The target is a DUF3037 domain-containing protein from Gammaproteobacteria.

Target sequence: MKNLVRYSVIRFMPFAETQEFANVGIVIHAPHIGSVLFKLANKRFSRVTQFFDDLDGQLYANAIEMFWHELQRVQDFAKNMRGKELAAFMDEVTRQREGFLTFSETAVLLTSESLETVLEMLFQQYVGRSFNTKEHRETLRVLI

Starting minibinder sequence: MTPREEFERLLREPVVSIRLLVAVFELRPDPGLTVEEVIAENPEFSPEQREALRRIMRAWRRVKAAEAQ

Predicted structure:
Amino acid sequence: MKNLVRYSVIRFMPFAETQEFANVGIVIHAPHIGSVLFKLANKRFSRVTQFFDDLDGQLYANAIEMFWHELQRVQDFAKNMRGKELAAFMDEVTRQREGFLTFSETAVLLTSESLETVLEMLFQQYVGRSFNTKEHRETLRVLI
Amino acid sequence: MTPREEFERLLREPVVSIRLLVAVFELRPDPGLTVEEVIAENPEFSPEQREALRRIMRAWRRVKAAEAQ
Repeated sequence: MKNLVRYSVIRFMPFAETQEFANVGIVIHAPHIGSVLFKLANKRFSRVTQFFDDLDGQLYANAIEMFWHELQRVQDFAKNMRGKELAAFMDEVTRQREGFLTFSETAVLLTSESLETVLEMLFQQYVGRSFNTKEHRETLRVLI
Repeated sequence: MTPREEFERLLREPVVSIRLLVAVFELRPDPGLTVEEVIAENPEFSPEQREALRRIMRAWRRVKAAEAQ
């Protein structure tokens, strides 16, 4: 049976004026079963500290650690929710806020795979791509 | 402005962190849980966040009262 999975990409954007960002995580939810899962890059993710070489690496590490705790709370609480209620709650969780970590707009996919498999696939696609070329580094930049 | 519109506006103010959002959703369905109990359980909330939670939950009670009619 195929089910709808909703997801957002987690972005680290430390400089509002340049609006450059790196993808550092994925959060997903499936309203039909009332489940939220997430995965974050390592708090010592060298790709981020090398890309933002004028940034204190502890700033990134602290932001990731704090966000991990907040998403863990979301995941634990979401066990009480399903359907439209869960989707609405996650829309509020993933709305744009001030801070170094932001969410992309929610996207959807239809899948028969487990949520754990979907999470790993999305993480590899957006965060863990094996290509570390100049072209891939340039695609991490967003021009406004 | 309807009570629900006011509640939603307050919930989206910049002071509302993810942690404070979860607190609101814990309080909504549970008449036995009080705002002050949640504040005590979350000492890391700033004074501004504590007042925001009180304001949001007052607005929510107005939503519940309006919908009970």

All structures and binding outcomes described here are computed predictions, and none is an experimental measurement.

Round 1 applies Arg12Asn/Ser17Asp/Val22Leu to the binder and is predicted to be severely damaging. In the starting design, binder Arg12 forms a salt bridge with target Glu92, Ser17 grazes target Arg97, and Val22, on the binder's second helix, rests against target Arg73, Phe77 and Phe89. The variant cannot be placed reliably on the target. Asparagine cannot sustain the salt bridge and leucine may crowd the aromatic rings, but their effects cannot be separated. The starting design is retained.

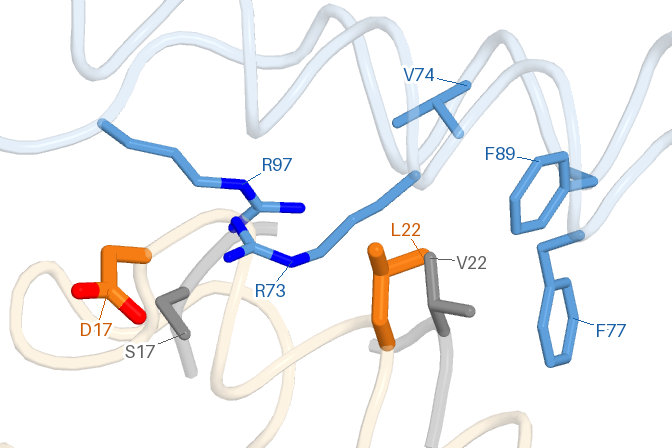
Binder edits Val22Leu and Ser17Asp, with old side chains in gray, new ones in orange, and target Arg73, Val74, Phe77, Phe89 and Arg97 in blue. Only one of the repeated predictions is pictured each time, with dashes for its possible hydrogen bonds; a bond that most other predictions lack is treated as absent in the text.

In round 2, Glu13Tyr/Val16Gln/Ile18Val gives a far poorer predicted binder and is discarded. Of the binder's loop residues, Glu13 only brushes target Arg95, while Val16 has a backbone hydrogen bond to target Arg97. Binder Ile18, on the second helix, nestles among target Phe67, Glu70, Val93 and Phe103. An altered loop or looser packing could contribute, though without a dependable model of the new complex the cause stays open.

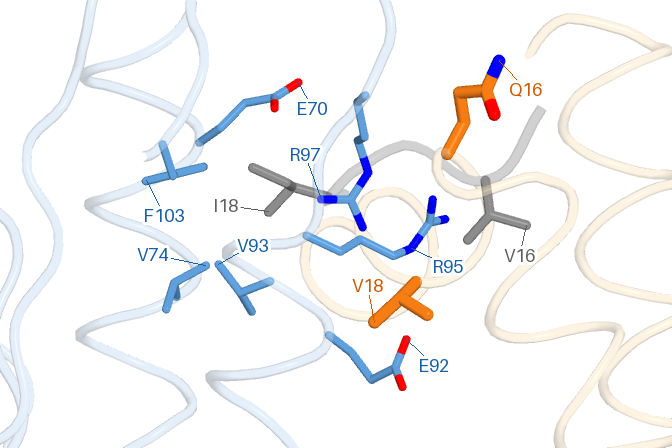
Ile18Val and Val16Gln, superimposed on the earlier pose, near target Glu70, Val93, Arg97 and Phe103.

Predicted affinity falls steeply with Arg12Phe/Val16Leu/Glu26Asp in round 3, and the edits are dropped. Phenylalanine removes the charge that pairs binder Arg12 with target Glu92, leucine enlarges the loop residue beside target Arg97, and aspartate shortens the side chain lying against target Phe77. No convincing binding arrangement emerges. The lost salt bridge is a suspect shared with round 1, but neither round isolates it.

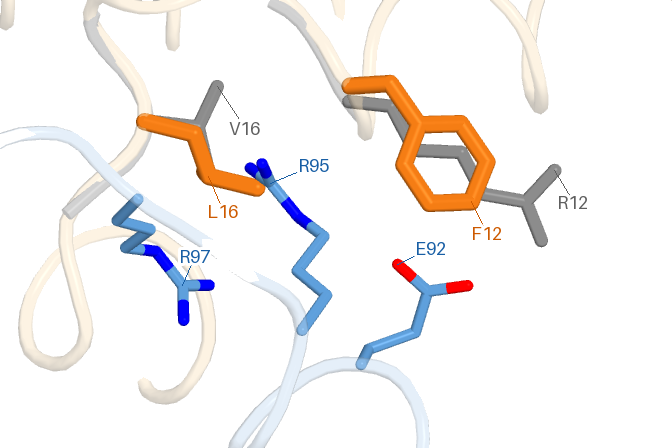
Arg12Phe and Val16Leu, overlaid on the earlier pose, with target Glu92, Arg95 and Arg97.

Round 4 introduces Arg19Thr/Glu26Arg, which is predicted to be advantageous. Binder Arg19, on the second helix, holds its positive charge close to target Arg73. Threonine keeps the packing without the repulsion, and target Arg73 now forms a salt bridge with Glu44 in a binder loop. Binder Val22 also gains contact with target Val74, while binder Arg12 loses its packing against target Glu92 but keeps their salt bridge. Relief of the charge conflict is a plausible explanation, although Arg26, which lies on target Phe77 as the glutamate did, may contribute. This becomes the best design so far.

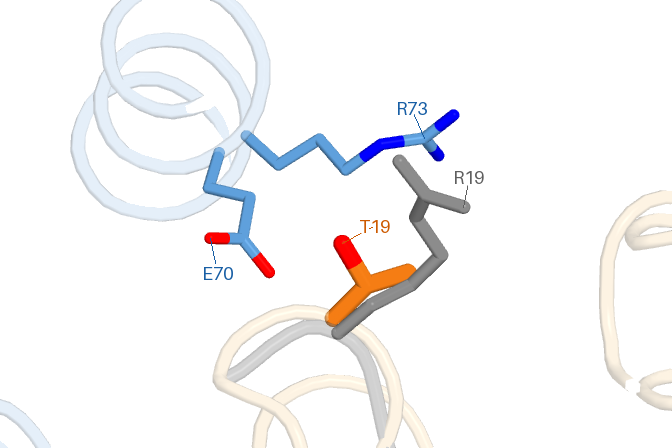
Arg19Thr beside target Glu70 and Arg73.

Arg12Lys/Thr19Val, in round 5, is expected to hurt and is not kept. Lysine preserves the salt bridge to target Glu92 and the contact with target Arg95, and valine still leans on target Arg73, but binder Val22 loses touch with target Val74. Valine resembles threonine in shape and lacks its hydroxyl, so it may suit this charged neighborhood less well.

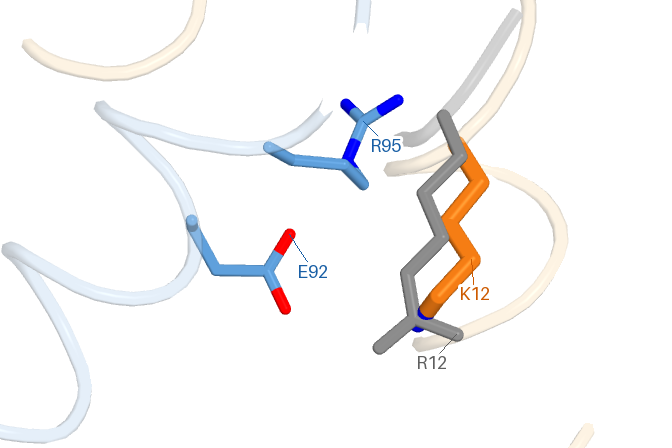
Arg12Lys with target Glu92 and Arg95.

Round 6 tries Thr19Ala/Arg26Ile, which is inferior by the score. Alanine still touches target Arg73 and isoleucine still lies against target Phe77, so the contacts do not explain the decline. As in round 5, the hydroxyl at binder position 19 is gone, a suggestive pattern confounded by the accompanying edits. The binder keeps Thr19 and Arg26.

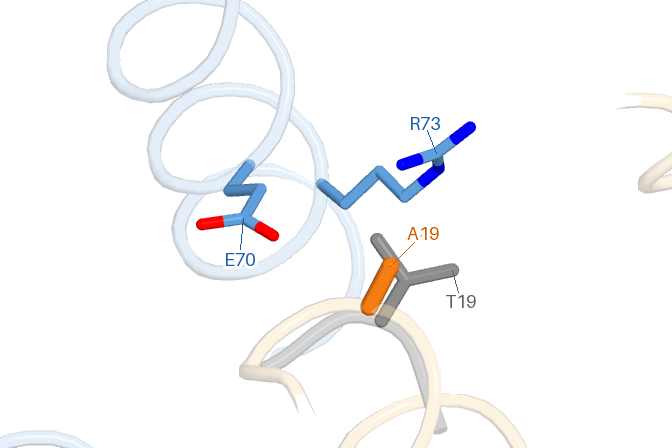
Thr19Ala next to target Glu70 and Arg73.

With Ile18Tyr/Thr19Glu/Glu44Asp in round 7, predicted affinity falls sharply, and the variant is set aside. It has no trustworthy bound structure, so any explanation rests on the old contacts. Tyrosine may be too bulky for the space binder Ile18 occupies between target Phe67, Glu70 and Phe103. Glutamate at binder position 19 could pair with target Arg73 but could also repel target Glu70, and the shorter Asp44 may struggle to reach that arginine.

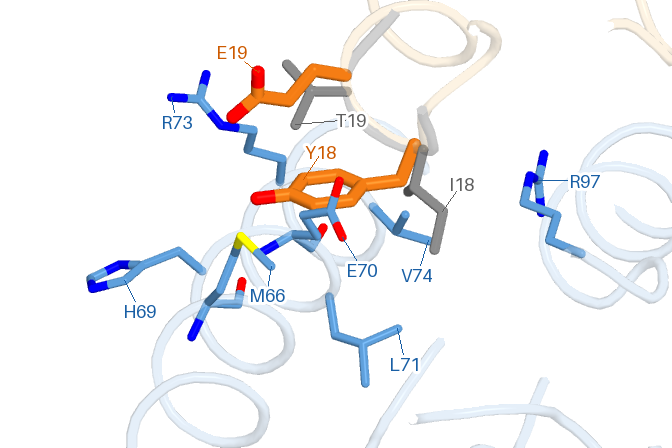
Ile18Tyr and Thr19Glu, mapped onto the earlier pose, near target Glu70, Leu71, Arg73 and Val74.

Round 8, Ser17Lys/Ile18Trp, is expected to hurt badly and is rejected. Binder Ser17 makes only glancing contact with target Glu70, whereas Ile18 fits against the target's Phe67 and Phe103. The variant finds no well-defined position. A large, rigid indole plausibly overfills this hydrophobic pocket, though the lysine in the adjoining loop cannot be cleared of blame.

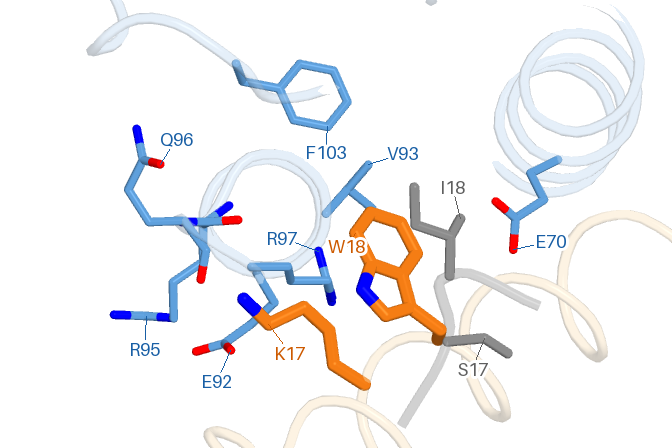
Ile18Trp and Ser17Lys, superimposed on the earlier pose, with target Glu70, Val93, Arg97 and Phe103.

In round 9, Arg12Lys/Ile18Tyr yields a much poorer predicted binder and goes no further. The edits affect the salt bridge to target Glu92 and the pocket at target Phe67 and Phe103, and the resulting complex is too uncertain to interpret. Because Lys12 retained the salt bridge in round 5, suspicion falls mainly on the tyrosine, consistent with a pocket that accommodates aromatic rings poorly.

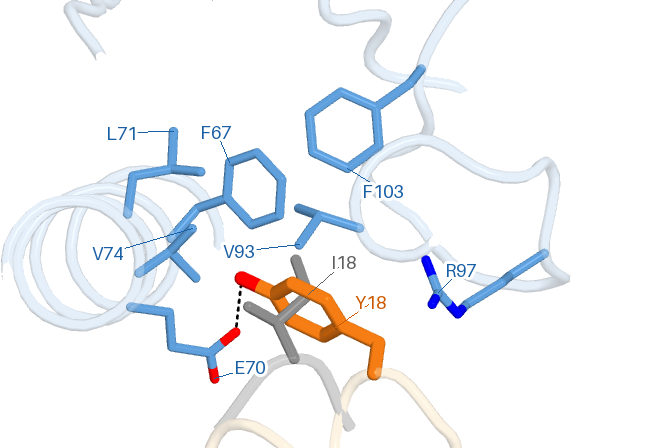
Ile18Tyr among target Phe67, Glu70, Leu71, Val74, Val93 and Phe103.

Leu11Tyr/Phe25His, in round 10, is predicted to be highly damaging, and neither edit survives. Leu11, on the binder's first helix, lies against target Glu92, while Phe25, on the second, meets a hydrophobic patch of target Phe77, Met81 and Phe89. The new contacts cannot be assigned. Histidine is smaller and more polar than phenylalanine and probably matches that patch less well, although the bulk of Tyr11 may also matter.

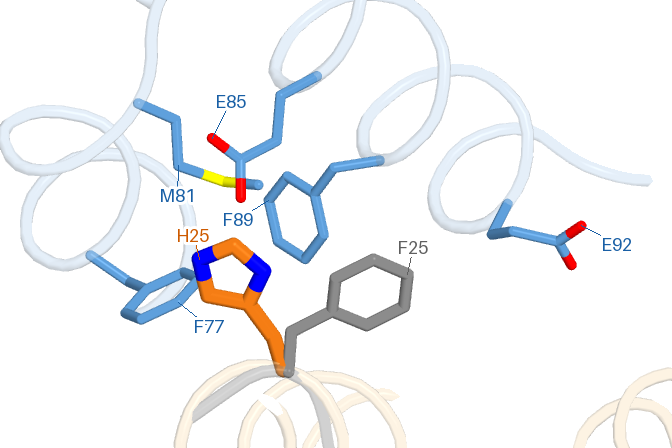
Phe25His, overlaid on the earlier pose, facing target Phe77, Met81 and Phe89.

Round 11 combines Arg12Tyr/Phe25Val/Glu44Gln and is far inferior by the score. The edits remove the charges that pair with target Glu92 and Arg73, along with the ring that covers target Phe77, Met81 and Phe89. No credible docking remains. Lost charge pairing, lost packing or both could be responsible, and the best design so far stands.

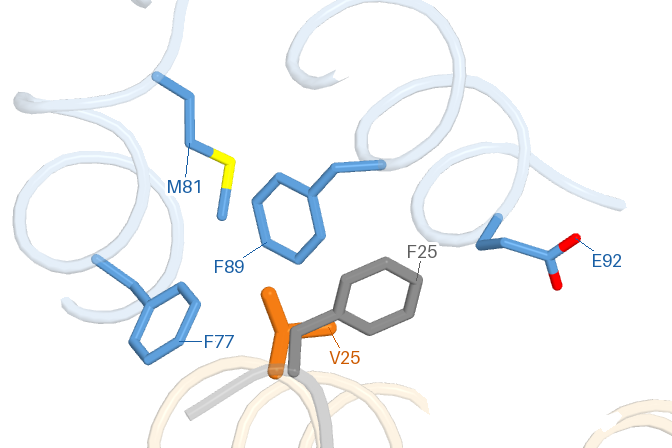
Phe25Val with target Phe77, Met81, Phe89 and Glu92.

In round 12, Leu11Val/Thr19Arg/Phe25Trp makes predicted affinity fall a long way. Tryptophan spreads beyond the old phenylalanine patch to target Glu85, Ala88 and Glu92 and hydrogen-bonds to Glu85, but the whole binder shifts. Its residue 11 leaves target Glu92, and its residue 19 moves from target Arg73 to Gln96 and Glu98. Binder Arg12 loses its hold on target Glu92 and Arg95, and binder Val16 its backbone hydrogen bond to target Arg97. Richer contacts at one position can thus accompany a poorer interface overall. The edits are abandoned.

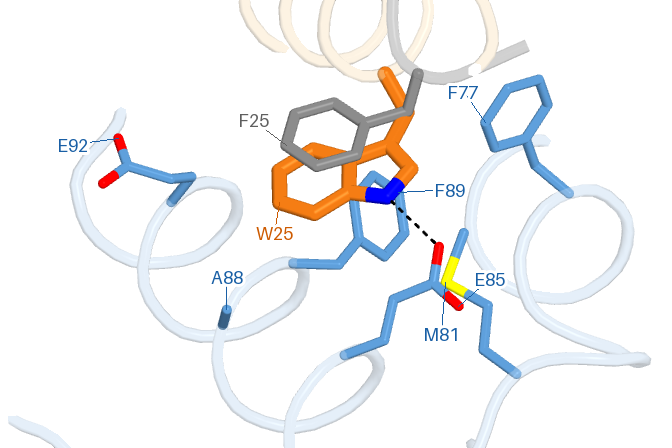
Phe25Trp against target Phe77, Met81, Glu85, Ala88, Phe89 and Glu92.

Round 13 brings Ile18Leu/Pro29Lys, which is expected to help. Leucine keeps the contacts with target Phe67, Glu70 and Phe103, adds target Val74 and Val93, and makes a backbone hydrogen bond to Glu70. Farther along the second helix, where Pro29 had no lasting partner, lysine lies across target Phe77 and forms a salt bridge with target Glu85. Binder Phe25 gains contact with target Glu92, although binder Val16 gives up its hydrogen bond to target Arg97. Leucine's different branching may fit the pocket better, and replacing proline may steady the helix besides adding a charge pair. Both edits enter the best design so far.

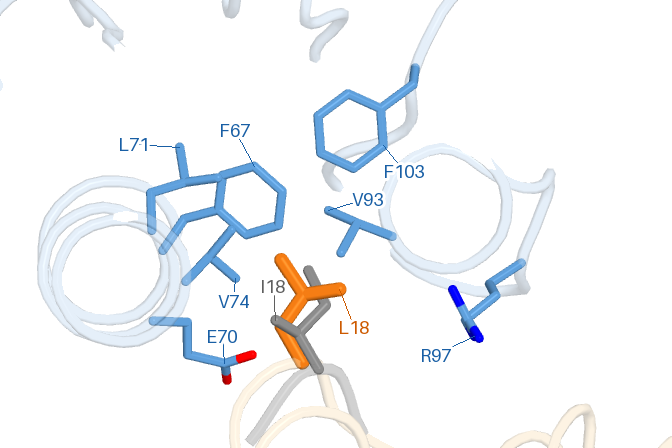
Ile18Leu surrounded by target Phe67, Glu70, Leu71, Val74, Val93 and Phe103.

Arg12Lys/Phe25Asn, in round 14, is predicted to be very damaging and is discarded. Binder Phe25 had been resting on target Phe77, Phe89 and Glu92, and the variant has no reliable placement. Since lysine at binder position 12 can still pair with target Glu92, the likelier cause is the small, polar asparagine facing an aromatic surface.

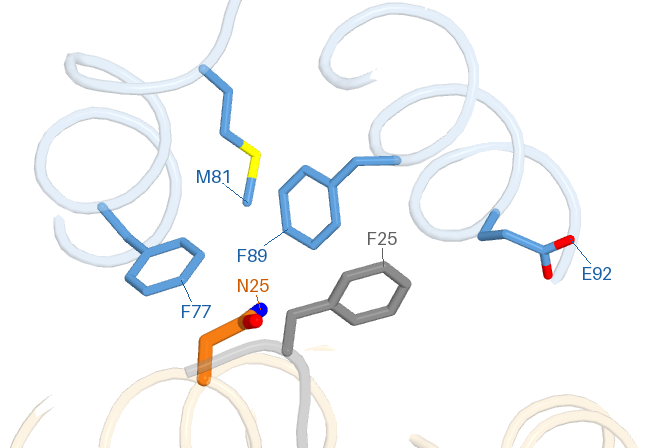
Phe25Asn near target Phe77, Met81, Phe89 and Glu92.

Round 15 tests Leu18Val/Leu21Ile, which is predicted to be tolerated, with essentially no change. Valine withdraws from the hydrophobic pocket and touches only target Glu70. On the same helix, Ile21 keeps leucine's contacts with target Glu92 and Val93 and adds target Phe89 and Arg97. Binder Val16 regains its hydrogen bond to target Arg97, and binder Thr19 and Val22 pick up packing against target Glu70 and Phe89, respectively. These gains may offset the emptier pocket, and they caution against blaming Val18 alone for round 2. The round 13 design remains in place.

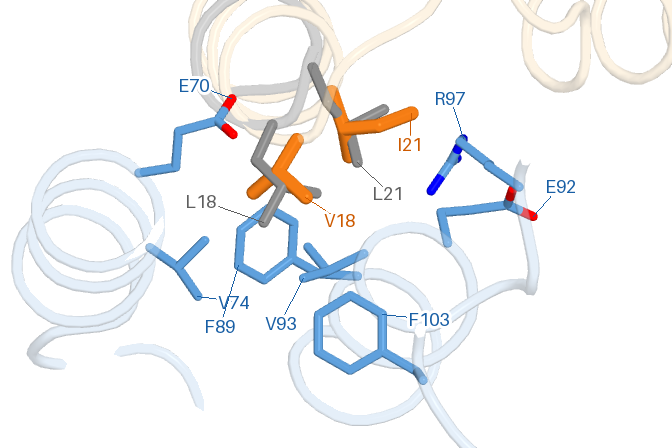
Leu18Val and Leu21Ile with target Glu70, Phe89, Glu92, Val93 and Arg97.

In round 16, Val22Gln/Phe25Ile produces a far poorer predicted binder and is not adopted. Binder Val22 sits on target Val74 and Phe77, next to the surface covered by binder Phe25. Glutamine brings a polar amide to this nonpolar region, and isoleucine replaces a flat ring with a branched chain. Either could disrupt the packing, but the modelled complex is too doubtful to show how.

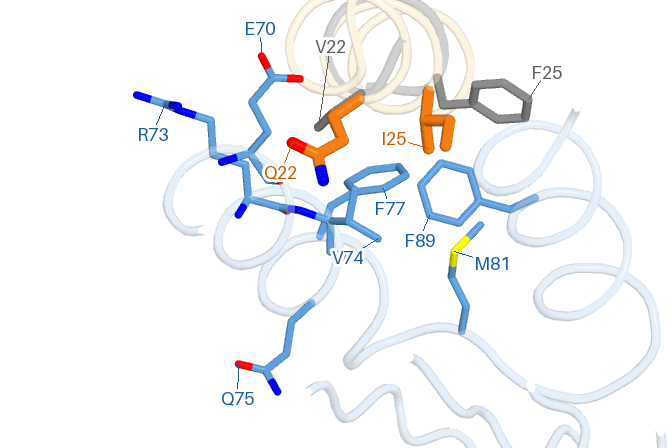
Phe25Ile and Val22Gln, mapped onto the earlier pose, near target Val74, Phe77, Met81 and Phe89.

With Leu21Ile/Phe25Tyr/Pro47Glu in round 17, predicted affinity rises, and the edits are kept. Ile21 reaches target Arg97 while holding on to target Glu92 and Val93. Tyr25 preserves the ring contacts with target Phe77, Phe89 and Glu92, and binder Ser17 gains a hydrogen bond to target Glu70. Position 47, on the binder's fourth helix, has no persistent target contact before or after, so any effect there is probably indirect. Tyrosine seems to conserve the shape that the other replacements for Phe25 alter, but no single edit can claim the gain.

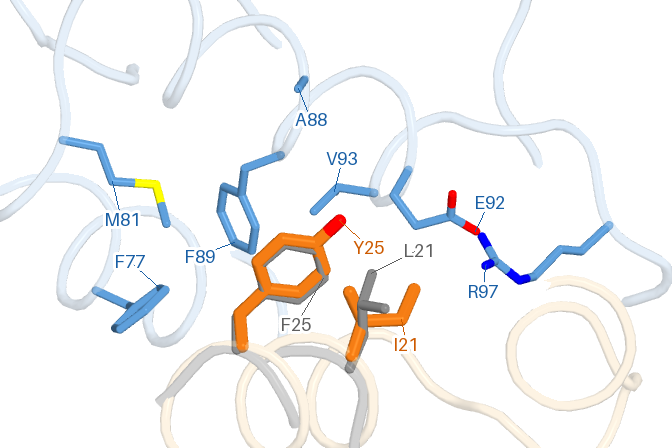
Phe25Tyr and Leu21Ile with target Phe77, Phe89, Glu92, Val93 and Arg97.

The round 17 design is the best overall. It carries Ile18Leu/Arg19Thr/Leu21Ile/Phe25Tyr/Glu26Arg/Pro29Lys/Pro47Glu, has a confidently modelled interface, and is a far better predicted binder than the starting design.

Final sequence: MTPREEFERLLREPVVSLTLIVAVYRLRKDPGLTVEEVIAENPEFSEEQREALRRIMRAWRRVKAAEAQ

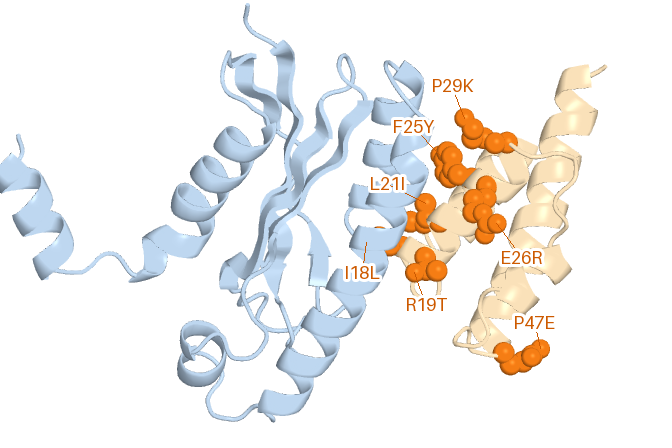
The whole final complex, with the target in pale blue, the binder in pale orange and side chains that differ from the start as orange spheres.

Against this target, the predictions favor a binder helix with a closely fitted hydrophobic face, bearing in mind that every edit was tested alongside others. Binder position 18 suits an aliphatic residue, with leucine filling the pocket of target Phe67, Leu71, Val74, Val93 and Phe103. Isoleucine or leucine at 21 covers target Val93, valine at 22 meets target Val74 and Phe77, and tyrosine or phenylalanine at 25 lies on target Phe77 and Phe89.

Around that core, the predictions favor complementary polar groups: binder Arg12 opposite target Glu92, binder Lys29 opposite target Glu85, and binder Glu44 opposite target Arg73. In the final model, binder Ser17 and Thr19 hydrogen-bond to target Glu70, Thr19 also bonds to target Arg73, and binder Arg26 rests on target Phe77. The changes to avoid, judging by the poorer predicted binders, are aromatic bulk at binder position 18, arginine or loss of the hydroxyl at 19, an uncharged residue at 12, a larger side chain at 22, and replacement of the single six-membered ring at 25.